Biochemist: The target is the POU-specific domain of POU domain, class 5, transcription factor 1 from Macaca mulatta: DIKALQKELEQFAKLLKQKRITLGYTQADVGLTLGVLFGKVFSQTTICRFEALQLSFKNMCKLRPLLQKWVEEAD

The starting binder is a nanobody: QLQLVESGGGLVQAGGSMRLSCAASGSIDRYVMGWHRQAPGKQRELVAAIFRRFTYYDDSVKGRFTISRDNTKNTVYLQMNSLKVEDTAVYYCARRSYTGADTDYWGQGTQVTVSS

How does it sit?

Structural biologist: The structures are computed, and every verdict on binding likewise comes from prediction rather than measurement. Numbering runs sequentially along each chain, not by an antibody scheme. CDR2 supplies most contacts: its Phe51, Phe54 and Tyr56 lie against a largely helical surface, while Arg52 and Arg53 reach target Asp29 and Asp75, respectively. CDR1 adds Arg30 and Val32.

Biochemist: What does the binder substitution Tyr56→Arg do?

Structural biologist: Tyr56 rests against target Val36. The mutant comes out ahead in the prediction and becomes the working design. Arginine keeps that contact, and binder Arg53 now meets target Ala74. The long side chain may preserve packing while adding a polar tip.

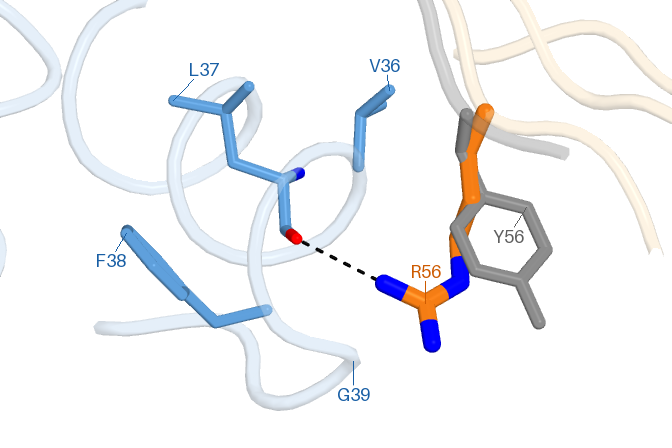
Tyr56→Arg beside target Val36 and Leu37, with the old side chain gray, the new one orange and target residues blue. Throughout, dashed lines are the polar contacts of just the one model drawn; some don't hold up in repeat predictions, and the text doesn't count them.

Biochemist: And Arg30→His in CDR1?

Structural biologist: Arg30 forms a salt bridge with target Asp29. Predicted binding is essentially unchanged, so arginine stays. Histidine hydrogen-bonds to the same aspartate, which may compensate, though binder Arg53 loses a hydrogen bond to the backbone of target Ala74.

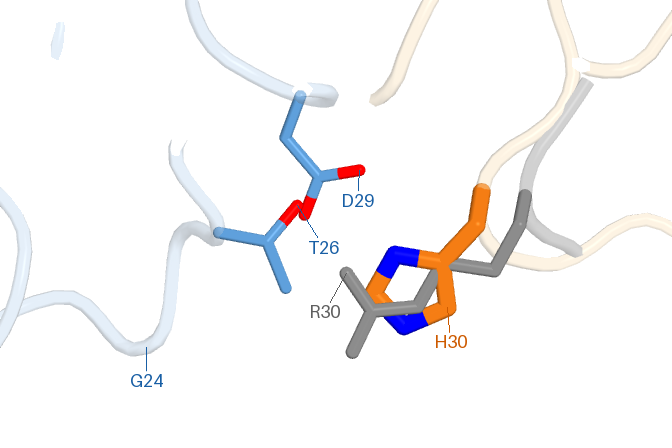
Arg30→His with target Gly24, Thr26 and Asp29.

Biochemist: What about Thr99→Asp in CDR3?

Structural biologist: Thr99 only grazes target Leu32 and Val41. The substitution is predicted to be harmless, but is not kept. Aspartate remains just as peripheral, probably leaving its charge in water.

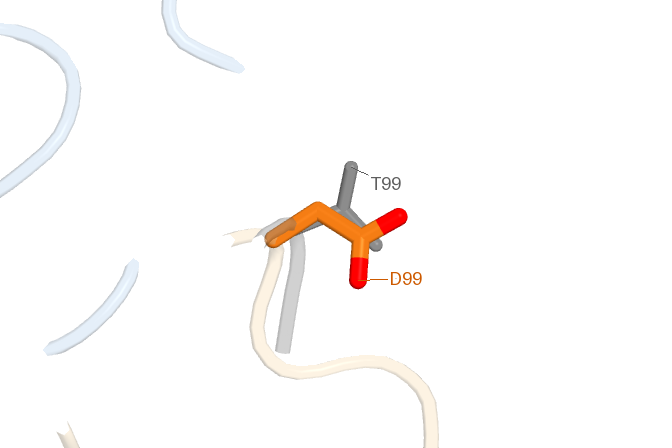
Thr99→Asp, with no target residue near enough to draw.

Biochemist: And next door, Gly100→Gln?

Structural biologist: Gly100 also skims target Leu32 and Val41. This mutant comes out about level in the prediction, and glycine stays. Glutamine finds no lasting partner, while binder Tyr98 settles against those two residues without evident benefit.

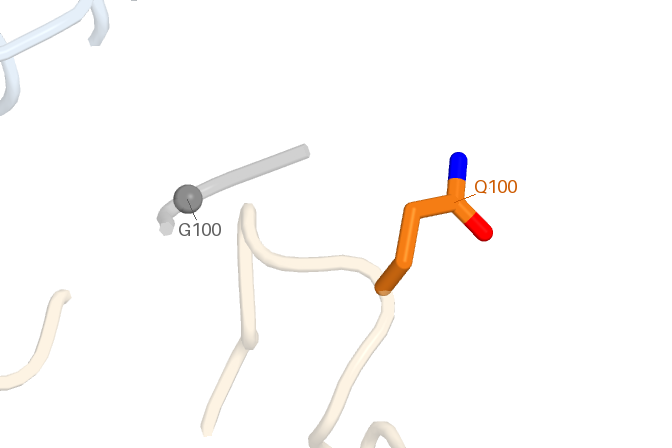
Gly100→Gln, with the old binder laid onto the new pose and no target residue near enough to draw.

Biochemist: How does Arg30→Lys fare?

Structural biologist: Arg30 lies against target Asp29 and pairs with its charge. There is no clear predicted gain or loss, so the working design stands. Lysine merely brushes target Leu32, and binder Arg53 loses its hydrogen bond to target Asp75. Position 30's salt bridge therefore seems dispensable.

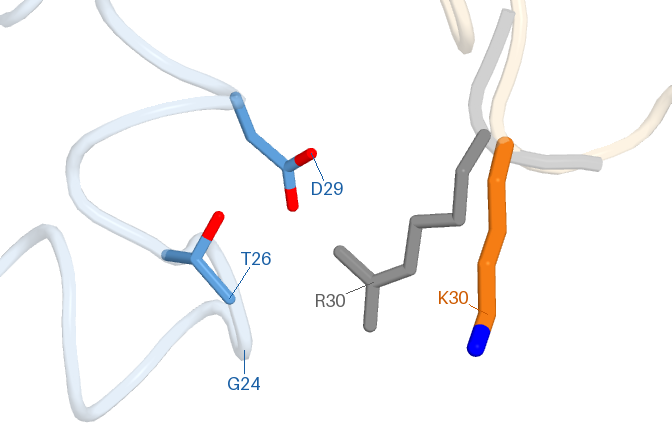
Arg30→Lys with target Gly24, Thr26 and Asp29.

Biochemist: What happens with Phe54→Asn in CDR2?

Structural biologist: Phe54 nestles among target Tyr25, Thr33, Leu37, Trp70, Glu73 and Ala74. Predicted binding is reduced, and phenylalanine stays. Asparagine reaches only Thr33 and Leu37, and binder Arg53 loses its hydrogen bonds to the target backbone at Ala74 and Asp75. A small amide probably cannot fill this largely hydrophobic site.

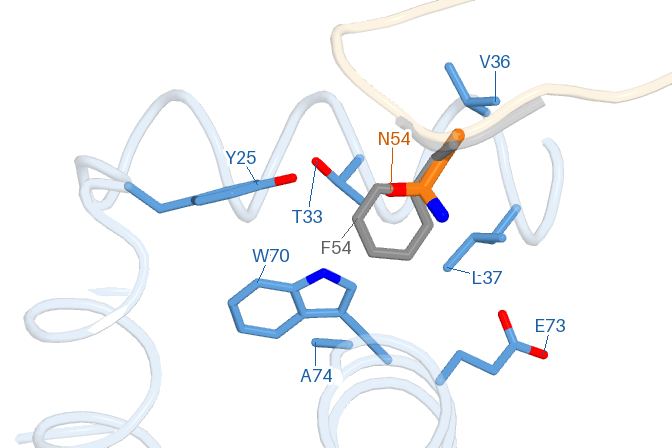
Phe54→Asn among target Tyr25, Thr33, Leu37 and Trp70.

Biochemist: And Ile50→Val together with Phe54→Gln?

Structural biologist: Binder Ile50 has no stable target contact, whereas Phe54 spans the site from target Thr33 to Trp70. The pair gives a large predicted loss and is dropped. Valine grazes target Val36. Glutamine hydrogen-bonds to target Tyr25 and touches Thr33, Val36 and Leu37, but misses Trp70, Glu73 and Ala74. Binder Arg53 again loses its backbone partners. Removing the ring is the likelier cause, though neither substitution is isolated.

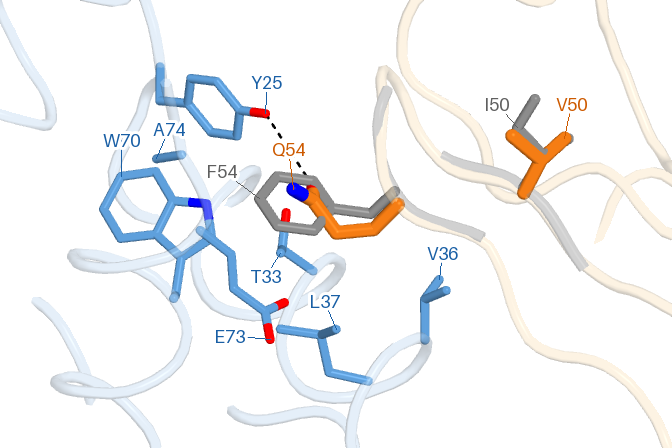
Ile50→Val and Phe54→Gln with target Tyr25, Val36, Leu37 and Trp70.

Biochemist: What about Phe54→Val?

Structural biologist: That replaces the same ring between target Tyr25, Leu37 and Trp70. The mutant comes out behind in the prediction and is set aside. Valine touches just target Thr33, Val36 and Leu37, and binder Arg53 loses contacts with target Ala74 and Asp75. Hydrophobicity alone seems insufficient without the ring's reach.

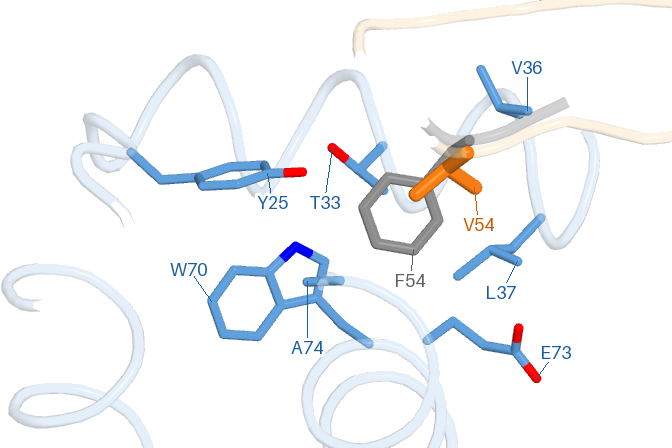
Phe54→Val among target Thr33, Val36, Leu37 and Trp70.

Biochemist: How do Val32→Ile and Arg52→Lys do together?

Structural biologist: Binder Val32 touches target Leu32 and Val36. Binder Arg52 leans on target Tyr25, hydrogen-bonds to the Gly24 backbone and forms a salt bridge with Asp29. The pair is predicted to boost binding, and both join the working design. Isoleucine keeps valine's partners. Lysine lies against Tyr25 and Asp29 without either polar bond, and binder Arg53 stops packing against target Ala74. Isoleucine's extra carbon may improve the fit, but the credit cannot be divided.

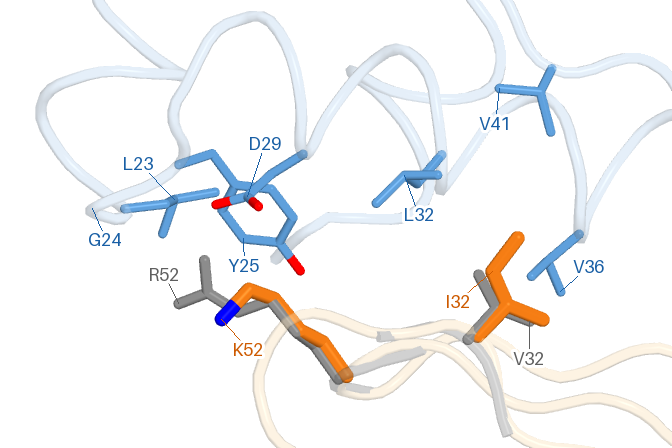
Val32→Ile and Arg52→Lys with target Tyr25, Asp29, Leu32 and Val36.

Biochemist: What does Thr99→Trp do?

Structural biologist: Binder Thr99 sits at the rim, scarcely reaching target Leu32 and Val41. Tryptophan is predicted to diminish binding, so threonine stays. The ring does find target Ala28, Ser43 and Gln44, so the contacts leave the loss unexplained. Touching more surface need not help.

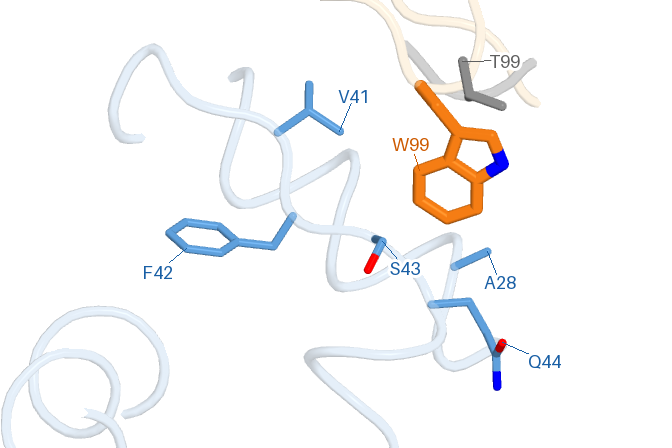
Thr99→Trp near target Ala28, Ser43 and Gln44.

Biochemist: And Phe51→Met in CDR2?

Structural biologist: Phe51 lies along a target helix, on Asp29, Leu32 and Thr33. Predicted binding is improved, and methionine enters the working design. It keeps the same partners, while binder Phe54 adds target Val36. A flexible chain may follow the helix better than a rigid ring, letting the loop settle.

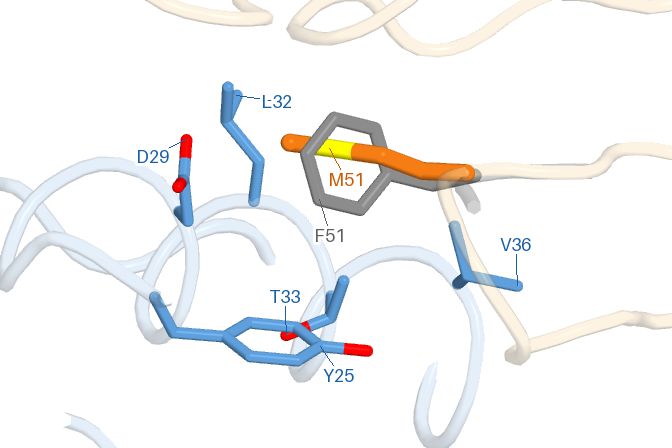
Phe51→Met against target Asp29, Leu32 and Thr33.

Biochemist: What if Arg56→Tyr restores the starting residue?

Structural biologist: In the working design, Arg56 touches target Val36 and hydrogen-bonds to the backbone of Leu37. The reversal comes out far behind in the prediction, so arginine remains. Tyrosine keeps the packing but lacks the hydrogen bond. Backbone carbonyls near a helix end suit a positive donor, which may explain the preference.

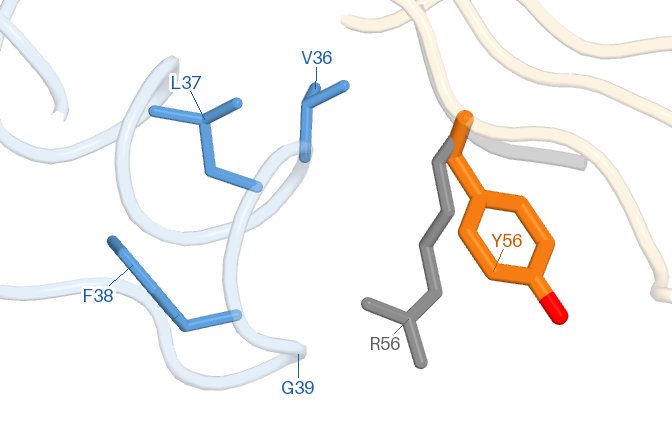
Arg56→Tyr beside target Val36, Leu37, Phe38 and Gly39.

Biochemist: How about Arg53→Trp?

Structural biologist: Binder Arg53 rests on Asp75, the last residue of the target sequence, and hydrogen-bonds to its backbone. Predicted binding is sharply reduced, and the mutant is discarded. Tryptophan gives up Asp75, making a backbone hydrogen bond with target Tyr25 instead. That acidic end probably suits a flexible, positive side chain better than a bulky, neutral one.

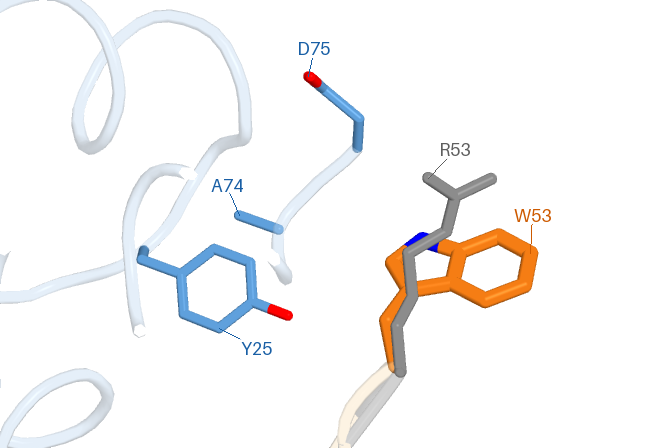
Arg53→Trp with target Tyr25, Ala74 and Asp75.

Biochemist: And Ile32→Tyr combined with Phe54→Ile?

Structural biologist: Binder Ile32 covers target Leu32 and Val36, while Phe54 fills the site beside target Trp70. The predicted loss is large, and neither is kept. Tyrosine shifts to target Gly35 and Val36. Isoleucine at 54 retains target Thr33, Val36, Leu37 and Ala74 but loses Tyr25, Trp70 and Glu73. Excess bulk at one position and short reach at the other could both contribute.

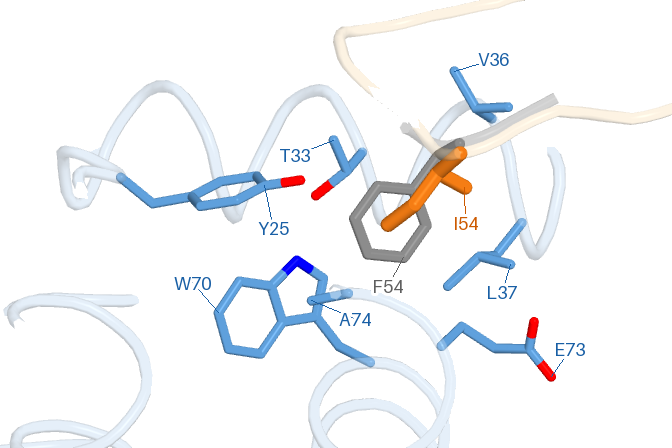
The Phe54→Ile substitution among target Tyr25, Leu37, Trp70 and Ala74.

Biochemist: What does Ile32→Arg do?

Structural biologist: Ile32 is CDR1's contact with target Leu32 and Val36. Arginine is predicted to be very harmful, so isoleucine stays. The new side chain keeps only Val36, although binder Tyr98 picks up target Val41. A long, charged residue probably fits this hydrophobic patch poorly.

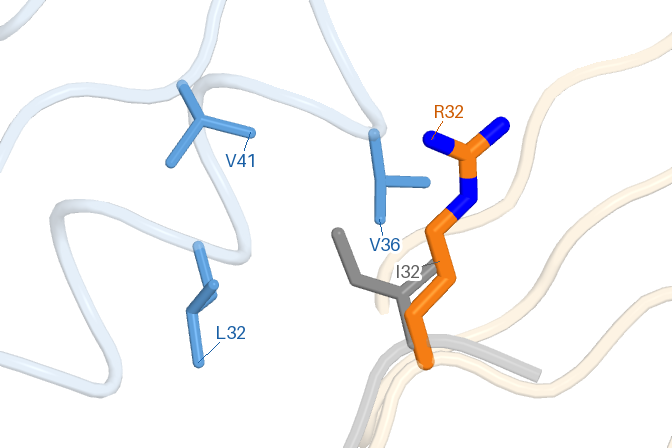
Ile32→Arg near target Leu32, Val36 and Val41.

Biochemist: And Ile32→Thr with Tyr98→His?

Structural biologist: Binder Ile32 sits on that same patch, and Tyr98 in CDR3 just brushes target Leu32. Predicted binding is about unchanged, and the working design stands. Threonine only skims the patch, and histidine stays as marginal as tyrosine. Unless histidine compensates, compact shape may matter more at binder position 32 than close packing.

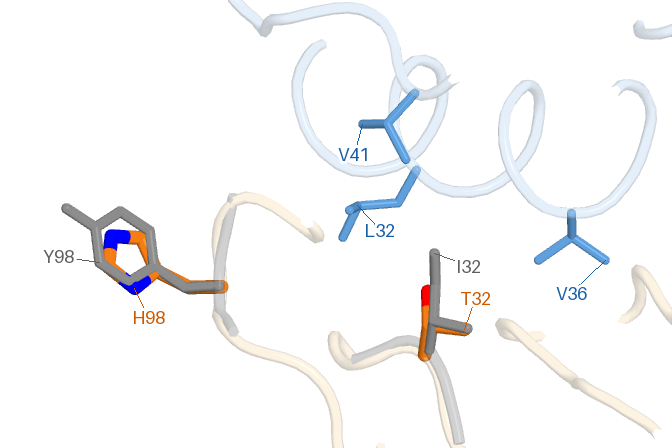
Ile32→Thr and Tyr98→His with target Leu32, Val36 and Val41.

Biochemist: Which design is best overall?

Structural biologist: The one carrying Val32→Ile, Phe51→Met, Arg52→Lys and Tyr56→Arg. It comes out far ahead of the start in the prediction, with a confidently modelled interface: QLQLVESGGGLVQAGGSMRLSCAASGSIDRYIMGWHRQAPGKQRELVAAIMKRFTRYDDSVKGRFTISRDNTKNTVYLQMNSLKVEDTAVYYCARRSYTGADTDYWGQGTQVTVSS

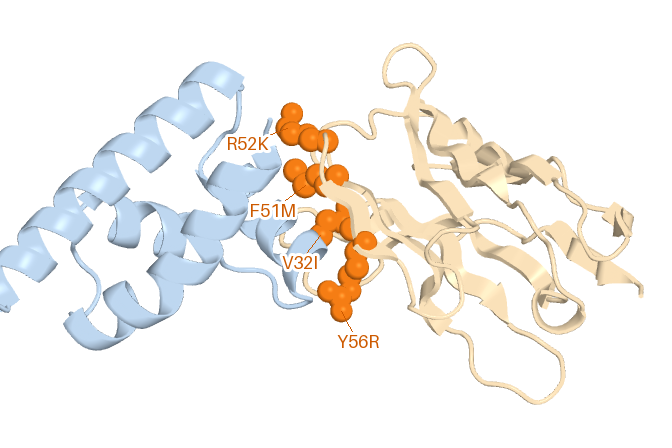
The final complex, with the target pale blue, the binder pale orange and side chains that differ from the start as orange spheres.

Biochemist: So what does this target want from a binder?

Structural biologist: The predictions favor an interface carried by CDR2. That means an aromatic Phe54 reaching from target Leu37 to Trp70, a flexible, hydrophobic Met51 along the helix, and arginines at 53 and 56 bonding to the target backbone at Asp75 and Leu37. They also favor a compact residue at binder position 32, with isoleucine's advantage seen only alongside Lys52. Binder position 30 tolerates histidine or lysine, and none of the CDR3 substitutions brings a predicted gain. They argue against smaller or polar replacements at 54, arginine and possibly tyrosine at 32, tyrosine at 56, and tryptophan at 53 or 99.